# An antibody against a short helix of a Bacillus NlpC/P60 protein

A lysine stands among two tyrosines and a tryptophan on a short helix of the target, an NlpC/P60 family protein from Bacillus. It offers a binder both a charged tip and a long hydrocarbon stem. The binder here is an antibody Fv. All structures are computed, and every statement about binding is a prediction drawn from them, not a measurement.

Target sequence: MKKYEGKPYKYGGNSPKTGFDCSGLMQWGYGTQGIKLPRTAQDQYNKTTRVEKKALQPGDLVFFKGTVAGKSGITHVGMYIGNNKFYSASNSGVGEASLDSTYWSKYIAGYGRIK

Starting design: VH: DVQLQESGPSLVKPSQTLSLTCSVTGDSVSSHAWSWIRKFPGNRLEYMGFVNMRGYTRYNPSLKSRISITRDTSKNQYYLDLNSVTTEDTATYYCANDNFDYWGQGTLVTVSA VL: DIVLTQSPATLSVTPGNSVSLSCRASQSVGKFLHWYQQKSHESPRLLIKYASTLQSGIPSRFSGSGSGTDFTLSINSVETEDFGMYFCQQDHGPNETFGGGTKLEIK

Modelled complex:
């Protein structure tokens, strides 16, 4: 999977040309592998099979809720890349973040696997 | 609107376990992360740890295995247990939500013989 | 642990003047730096999240700036109700930490 580190966050974006939001990055990344994901983080959560943290593998999705004030349900999604790290598009842009971060570990809602 | 309220003893003897309860209203304990923070004499704040919506806990390493944070979703409460306290654990203890925009009023716990 | 160093430790100001409070992180925290006010006998009050996002109900004379390691809380035209302690806090690392605080007091 190609990484677009440093690319600006773009609400509603799902391509390298326009930039990415969190679920758009997942949609584009898996799309290059011939796998079609739903557009929203919530629908990506609903479509994937639940995975426990100890069974995480690179490529699994990591889901968060509560990261957007006033929004219920899933508010952020990333792709697990091993070593307790995930790749996502956030307000800081596209890049790696750590599941060891106190911020991200507070908002973990679950994990999902495609198939 | 979310409200948090700490309850528990104000005096604990050295070597005992300090146990506090945070009662939450206006939101579900099972839906968010919840934290404990303490303020020492001299205005130093220390983050103690959290329990998140999946039941996962994270603790300040300075507290190591002395700390336990648990929750009871049926009572909508979460708890702090701090084992083997010393006079250095004397502080005002706060519970707070995940965004730290709601805090309890704080409860002073004195550790003294 | 990520150490947050706040300076100055005490800042004396005449109401109506503007001030800036510094928070420096020992390593980058991105924008995961948050500011709190605490007055005597009160719980901390969240002012700013994510370095610069002013929280609901906080007067617009408060603002925050910075990213990475160097952060500033600014108070334009200090009012008498603003005196008290100010703390920065980070949740980027595996352990959350607070700065040592800056006491804002009347000159």
């Amino acid at each position: 999977m190609k990484k677009y580190e440093g690319k600006p966050y773009k609400y509603g974006g799902n391509s390298p040309k326009t930039g990415f939001d969190c679920s758009g990055l997942m949609q584009w990344g898996y799309g290059t592998q011939g796998i079609k994901l739903p557009r929203t983080a919530q629908d990506q959560y609903n479509k994937t099979t639940r995975v426990e943290k100890k069974a995480l593998q690179p490529g699994d999705l990591v889901f968060f809720k509560g990261t957007v004030a006033g929004k219920s349900g899933i508010t952020h999604v990333g792709m697990y890349i091993g070593n307790n790290k995930f790749y996502s598009a956030s307000n800081s842009g596209v890049g790696e973040a750590s599941l060891d971060s106190t911020y991200w570990s507070k908002y973990i809602a679950g994990y999902g696997r495609i198939k | 609107d979310v409200q948090l309220q700490e309850s528990g003893p104000s005096l604990v003897k050295p070597s005992q376990t300090l146990s506090l309860t945070c009662s939450v209203t206006g939101d579900s304990v099972s839906s968010h992360a919840w934290s404990w923070i303490r303020k020492f004499p001299g205005n130093r704040l220390e983050y103690m740890g959290f329990v998140n919506m999946r039941g996962y806990t994270r603790y300040n390493p300075s507290l190591k295995s002395r700390i336990s944070i648990t929750r009871d979703t049926s009572k909508n409460q979460y708890y702090l247990d701090l084992n083997s306290v010393t006079t250095e654990d004397t502080a005002t203890y706060y519970c707070a939500n995940d965004n730290f925009d709601y805090w309890g009023q704080g409860t002073l716990v004195t550790v003294s013989a | 642990d990520i150490v947050l160093t706040q300076s100055p430790a005490t800042l004396s100001v005449t109401p109506g003047n503007s001030v800036s409070l510094s928070c420096r992180a020992s390593q980058s925290v991105g924008k995961f730096l948050h500011w709190y006010q605490q007055k005597s006998h009160e719980s901390p009050r969240l002012l700013i999240k994510y370095a610069s996002t002013l929280q609901s109900g906080i007067p617009s004379r408060f603002s925050g700036s910075g990213s990475g390691t160097d952060f500033t809380l600014s108070i334009n035209s200090v009012e008498t109700e603003d005196f008290g302690m100010y703390f920065c806090q980070q949740d980027h690392g595996p352990n959350e930490t607070f700065g040592g605080g800056t006491k804002l007091e009347i000159k």

Heavy and light chain residues carry the prefixes H: and L:, and target residues have none. Numbering runs sequentially along each chain, not by an antibody scheme.

The helix spans T102 to Y107, and its lysine is K106. At the start, H:A33, H:F50 and H:N52 rest against K106, and L:E96 pairs with its charge. CDR-H3 meets Y107, L:F32 and L:Y50 lie against Y103, and the CDR-L3 backbone hydrogen-bonds to the stretch from S101 to Y103. Each candidate is built on the working design, the best so far, and compared with it.

## The loops around the helix

With H:S31G/H:N99G/L:D91V/L:N95R, predicted affinity falls sharply. In the starting design, H:N99 hydrogen-bonds to Y107 and the L:D91 backbone to S101 and Y103, while H:S31 and L:N95 only graze the target. The candidate cannot be placed reliably, so its contacts are unknown. Glycine may loosen CDR-H3 and branched valine may distort CDR-L3, but no single change can be blamed.

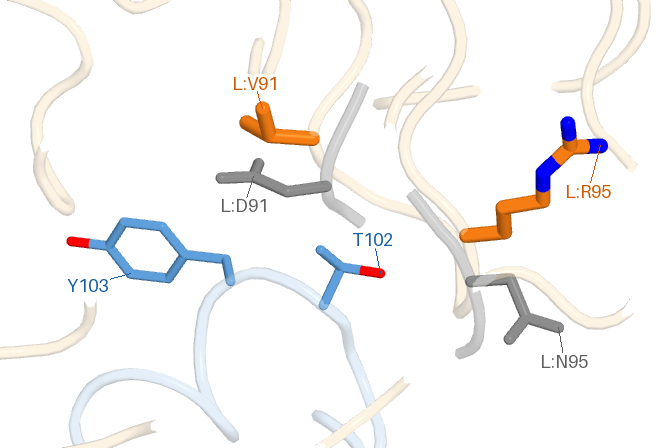
L:D91V/L:N95R near T102 and Y103, with old side chains gray, new ones orange and target residues blue. Each close-up shows one of several predicted models, with close polar atoms joined by dashes; the text follows the consensus of the predictions, so the two can differ.

For the H:N52R/L:Y50F candidate, binding is predicted to improve. Arginine keeps the asparagine's hydrogen bond to the S105 backbone and its contact with K106. Phenylalanine still lies against Y103, giving up the tyrosine's hydrogen bond, and H:M53 loses contact with Y107, I108 and A109. These contacts do not explain the gain, though they suggest that the L:Y50 hydroxyl is dispensable. Both changes enter the working design.

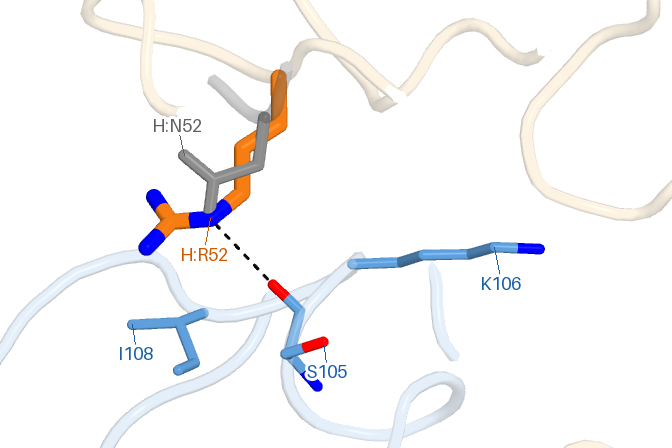
H:N52R beside target residues S105, K106 and I108.

H:R58H/L:F32D gives a far worse predicted binder. In the working design, H:R58 reaches the D100 backbone and L:F32 covers Y103 and W104. No dependable structure shows the replacements. Histidine may be too short for that bond, and aspartate would put a charge where a ring meets aromatic surface.

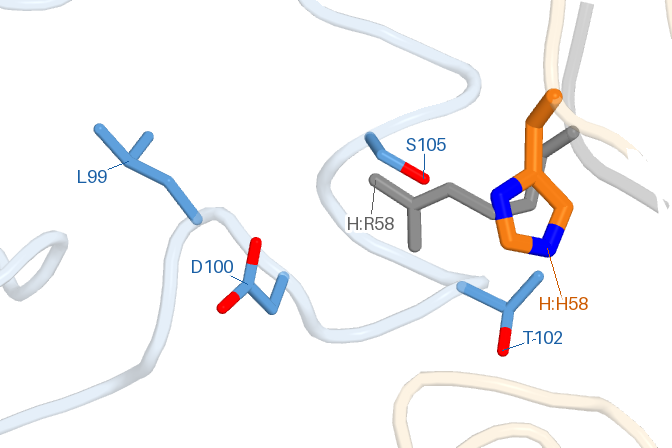
H:R58H with target residues L99, D100, T102 and S105.

The L:K31S/L:G93H candidate shows greatly reduced binding in the model, and its position on the target is uncertain. Beforehand, L:K31 touches S92 and the L:G93 backbone hydrogen-bonds to T102. Glycine permits backbone angles that other residues resist, so histidine may reshape this turn, although the loss of the lysine could also matter.

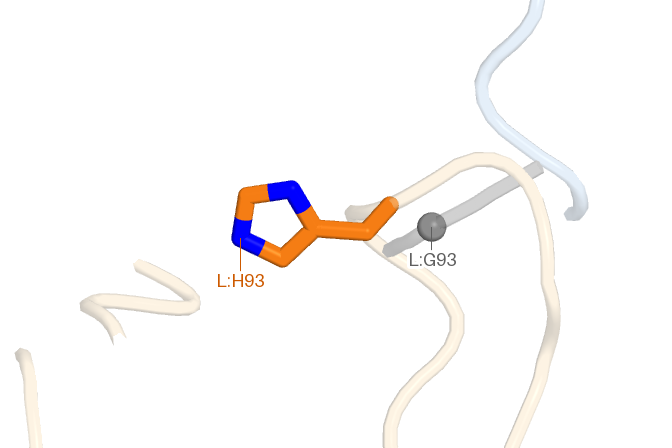
L:G93H, with no target residue near enough to be drawn.

With H:R58K/L:E96A, the antibody is expected to bind more tightly. Lysine preserves the bond to the D100 backbone. Alanine gives up the salt bridge to K106, but stays against T102 and gains a backbone hydrogen bond to it, while L:D91 also settles against T102. A closer fit of CDR-L3 may outweigh the lost ion pair, whose partners must shed water to meet. Both changes are carried forward.

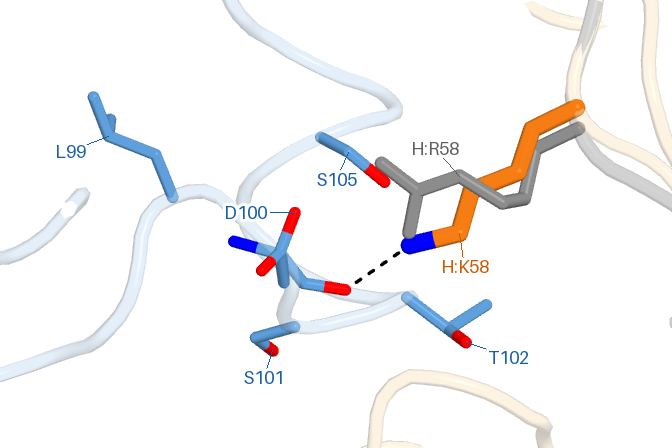
H:R58K with target residues L99 to T102 and S105.

## CDR-L3 and the heavy chain contacts

Next to the working design, the H:D98E/L:D91Y candidate is predicted to bind far worse. H:D98 ordinarily rests against Y107 and bonds to K106 through its backbone, while L:D91 fits against T102 and Y103. Both replacements are larger, which suggests crowding, but the model yields no trustworthy complex to confirm it.

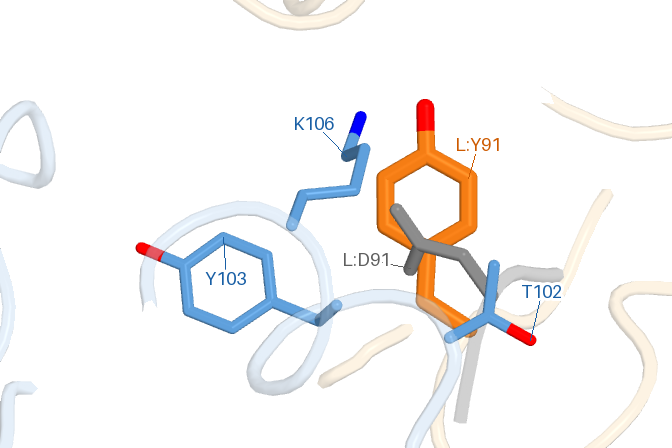
L:D91Y with target residues T102, Y103 and K106.

With H:F50G/H:R52F/H:N99P/L:D91E, computed affinity falls. Glycine removes the ring that lies against S105 and K106. H:F52 touches those residues, but lacks the bonds that arginine now makes to the S105 and I108 backbones, and proline loses the hydrogen bond to Y107. L:E91 keeps its backbone bonds and adds a salt bridge to K106, apparently too little to offset the heavy chain losses.

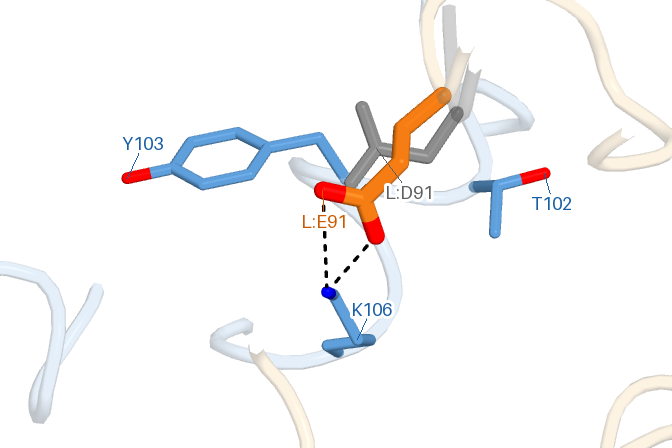
L:D91E beside target residues T102, Y103 and K106.

For the H:Y56Q/L:F32L/L:D91Y/L:N95L candidate, predicted binding deteriorates severely, and no reliable arrangement emerges. H:Y56 and L:N95 only brush S105 and T102, respectively. The likelier causes lie around Y103, where leucine replaces a contacting ring and tyrosine again replaces the compact L:D91.

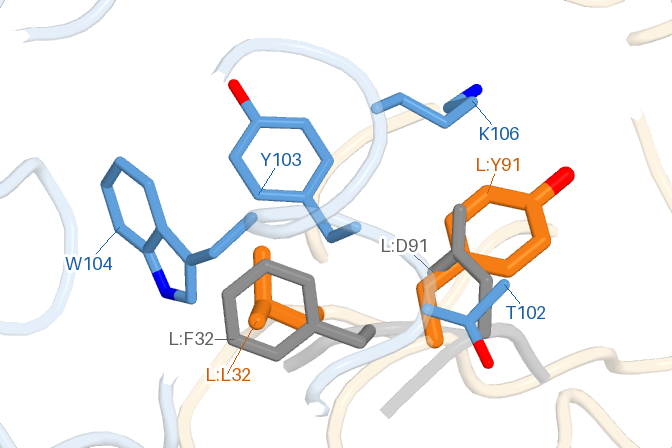
L:D91Y/L:F32L with target residues T102, Y103, W104 and K106.

L:K31R/L:P94K brings essentially no change in predicted binding. L:K31 has no lasting contact in the working design, and arginine merely skims N91 and S92. L:K94 retains proline's backbone bond to T102 and adds contact with D100, without forming a salt bridge. These peripheral contacts seem to be worth little here, and the working design stays as it is.

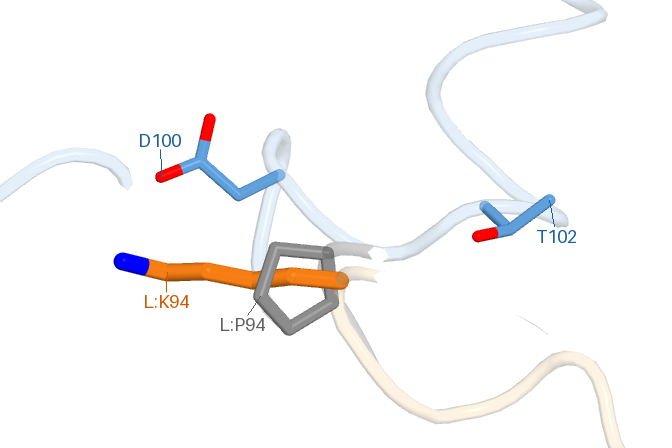
L:P94K beside target residues D100 and T102.

## The helix face from Y103 to Y107

The H:K58R/H:D98Q/L:F50I/L:D91N candidate shows much weaker modelled binding, with no credible placement. Arginine at H:58 reaches the D100 backbone in earlier designs, making it the least likely cause. The other changes alter residues that lie against Y107, Y103 and T102. Even asparagine, close to aspartate in size, changes the charge and hydrogen bonding there, but the effects cannot be separated.

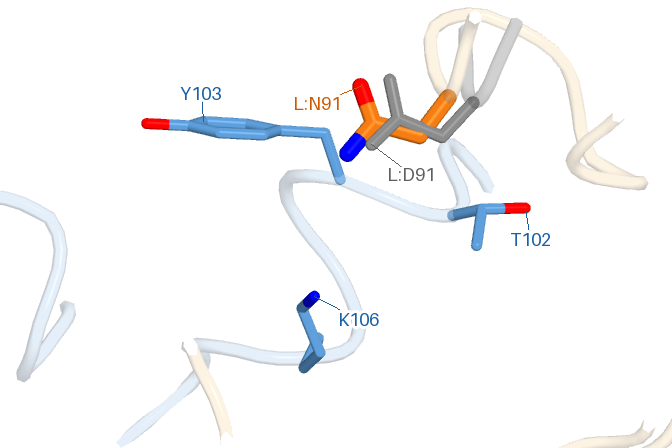
L:D91N with target residues T102, Y103 and K106.

With H:F50Q/H:R54K/H:K58R/L:F50W, the antibody is expected to bind far more loosely. Glutamine scarcely reaches K106, and H:A33 loses that contact too. H:K54 drops the bond to the A109 backbone, and tryptophan fails to stay against Y103. New hydrogen bonds appear, including one from H:R58 to S105, but they seem a poor exchange for aromatic packing by both chains.

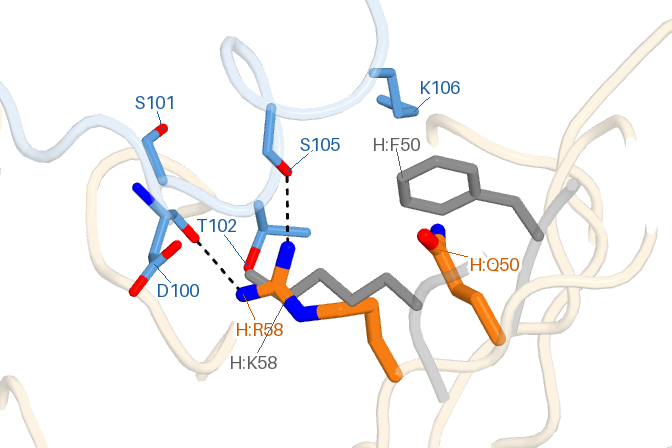
H:K58R/H:F50Q with target residues D100 to T102, S105 and K106.

Next to the working design, the L:F50Y/L:D91E candidate is predicted to bind about equally well. Tyrosine restores the hydrogen bond to Y103, and glutamate reaches K106 but gives up the aspartate's contacts with T102. The polar gains may simply balance that loss and the cost of displacing water. Neither change is kept.

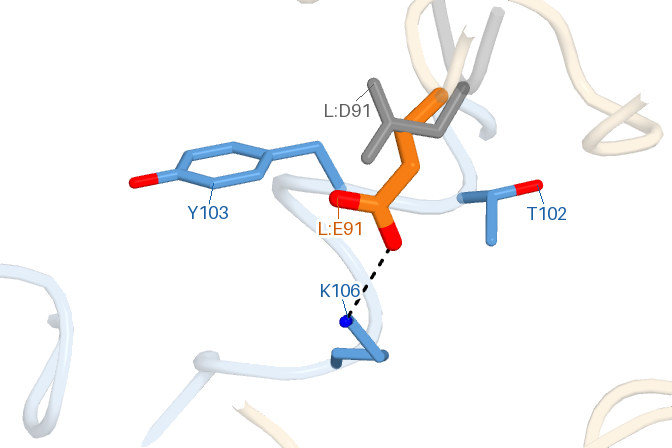
L:D91E with target residues T102, Y103 and K106.

With H:R52I/H:D98Y, predicted affinity falls steeply. Isoleucine still touches K106, but its side chain cannot bond to the S105 and I108 backbones. Tyrosine keeps the aspartate's contacts and adds contact with G66 and a backbone bond to Y107. Since phenylalanine at H:52 also accompanies a decline, losing a hydrogen-bond donor there is a plausible cause, although tyrosine's bulk may contribute.

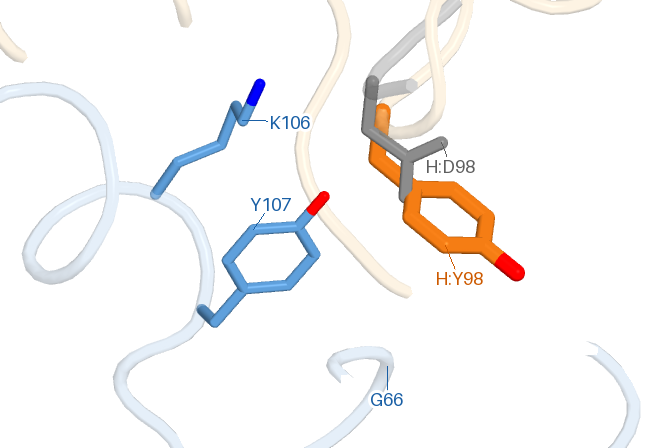
H:D98Y beside target residues G66, K106 and Y107.

For the H:R52Q/H:D98N candidate, predicted binding persists about unchanged. Glutamine reproduces arginine's bonds to S105 and I108 and its contact with K106. Asparagine keeps the aspartate's contacts and adds a backbone bond to Y107. Set against the previous candidate, this suggests that hydrogen bonding at H:52 and size at H:98 matter more than the charges. The working design retains H:R52 and H:D98.

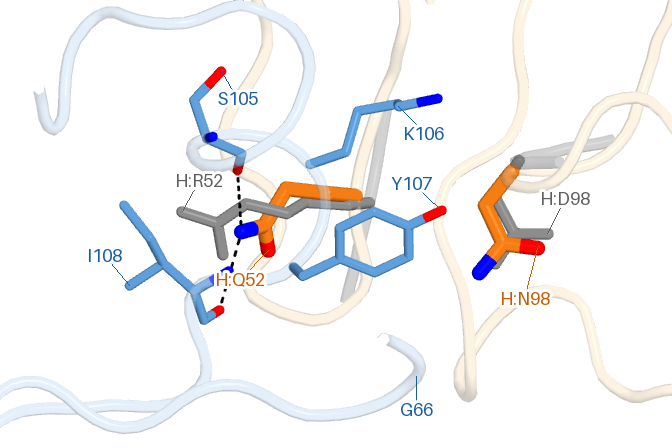
H:R52Q/H:D98N with target residues G66 and S105 to I108.

L:F50W/L:D91Q gives a much worse binder in the model. Tryptophan does lie against Y103 this time. Glutamine preserves the backbone bonds and hydrogen-bonds to K106, though it no longer nestles against T102. Such modest differences do not explain so large a loss, but both candidates carrying L:W50 fare badly, so its larger ring may fit poorly.

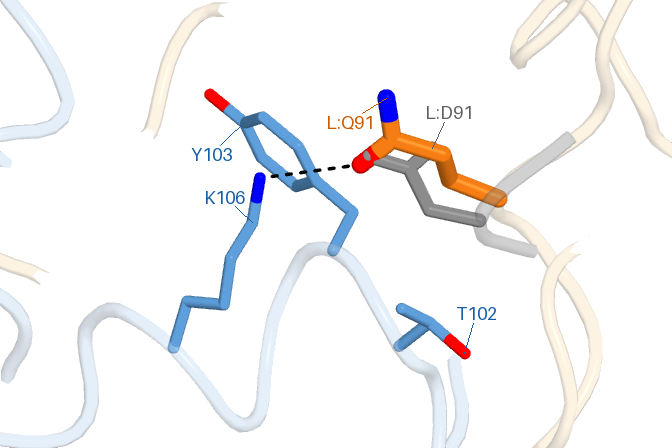
L:D91Q with target residues T102, Y103 and K106.

The L:F32E/L:F50L candidate shows reduced predicted binding. Both new side chains touch Y103, and glutamate replaces packing against W104 with a hydrogen bond. Elsewhere, L:K49 bonds to Y107 and L:D91 pairs with K106, while L:A96 loses its bond to T102. Flat rings probably suit this aromatic patch better than an acid and a branched aliphatic group do.

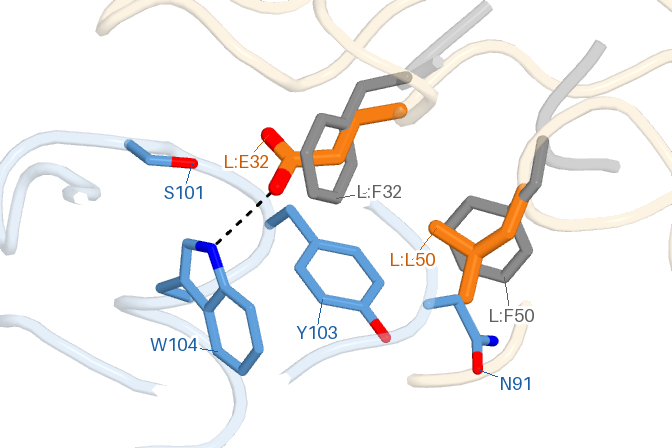
L:F32E/L:F50L with target residues N91, S101, Y103 and W104.

## CDR-H3 and the loops beside the helix

With H:N99K/L:K31R/L:H92Y/L:P94K, the antibody is predicted to bind more tightly. H:K99 keeps the hydrogen bond to Y107 and extends to a neighbouring target loop, bonding to the G66 backbone and touching A69. H:D98 gains a bond to Y107. L:R31 now lies against S92 and bonds to it through its backbone, L:K94 adds contact with D100, and L:Y92 keeps histidine's backbone bond to S101.

Because L:K31R/L:P94K alone is neutral, the gain appears to need H:N99K, L:H92Y or both, and the new contacts point toward the lysine's longer reach. All four changes join the working design.

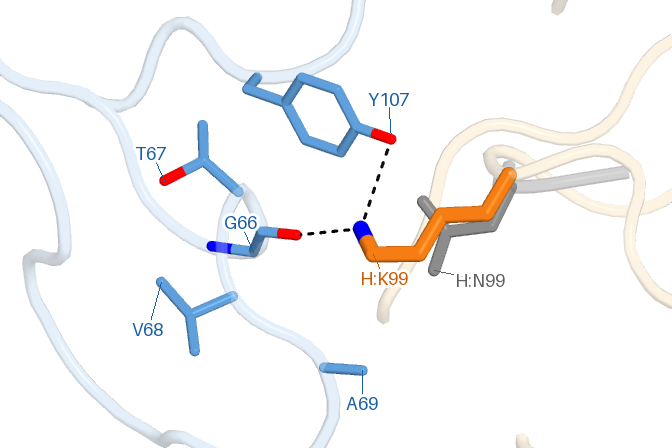
H:N99K with target residues G66 to A69 and Y107.

Next to this working design, the H:D98A/H:F100M/L:F32A/L:D91Y candidate is predicted to bind far worse, and it cannot be positioned with confidence. The alanines remove side chains that meet Y107, Y103 and W104, whereas H:F100 only grazes K106. Every candidate with L:D91Y lacks a reliable complex, which casts suspicion on that change, although it is never tested alone.

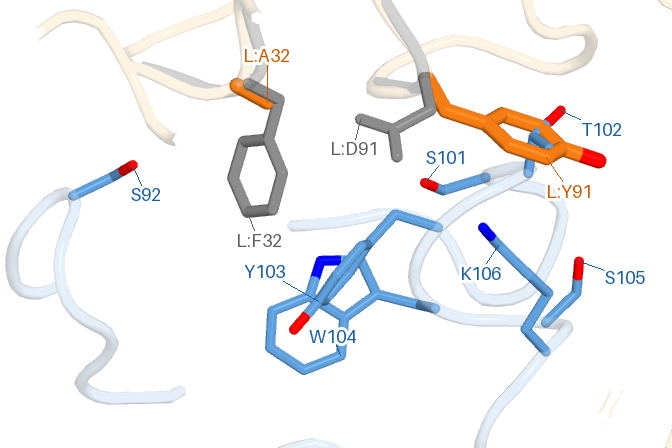
L:D91Y/L:F32A laid onto the earlier design's pose, with target residues S92 and S101 to K106.

## The whole interface

The best design carries H:N52R/H:R58K/H:N99K and L:K31R/L:Y50F/L:H92Y/L:P94K/L:E96A. It is predicted to bind far better than the starting design, and its interface is modelled with moderate confidence.

Final design: VH: DVQLQESGPSLVKPSQTLSLTCSVTGDSVSSHAWSWIRKFPGNRLEYMGFVRMRGYTKYNPSLKSRISITRDTSKNQYYLDLNSVTTEDTATYYCANDKFDYWGQGTLVTVSA VL: DIVLTQSPATLSVTPGNSVSLSCRASQSVGRFLHWYQQKSHESPRLLIKFASTLQSGIPSRFSGSGSGTDFTLSINSVETEDFGMYFCQQDYGKNATFGGGTKLEIK

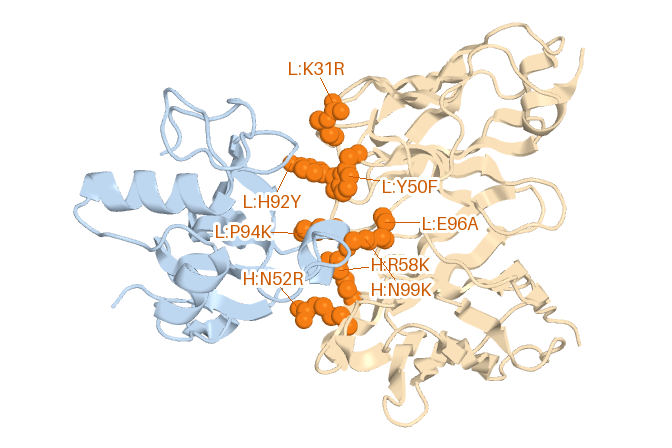
The final complex, with the target pale blue, the binder pale orange and side chains that differ from the start as orange spheres.

The predictions favor a binder that surrounds the helix with aromatic rings and hydrogen-bonds to the backbone at its ends. Phenylalanine suits L:32 against Y103 and W104, and H:50 against S105 and K106. Phenylalanine or tyrosine suits L:50. CDR-L3 holds S101 to Y103 mainly through its backbone, and does best with aspartate or glutamate at L:91, glycine at L:93 and alanine at L:96. A salt bridge to K106 appears optional.

On the heavy chain, the favored side chains are a long donor at H:52 (arginine or glutamine), compact aspartate or asparagine at H:98, lysine at H:58 to reach the D100 backbone, and lysine at H:99 to link Y107 with the G66 loop.

The predictions disfavor tyrosine at L:91, tryptophan at L:50, nonpolar residues at H:52 and removal of the contacting rings. Since every candidate combines changes, these preferences remain inferences about individual positions.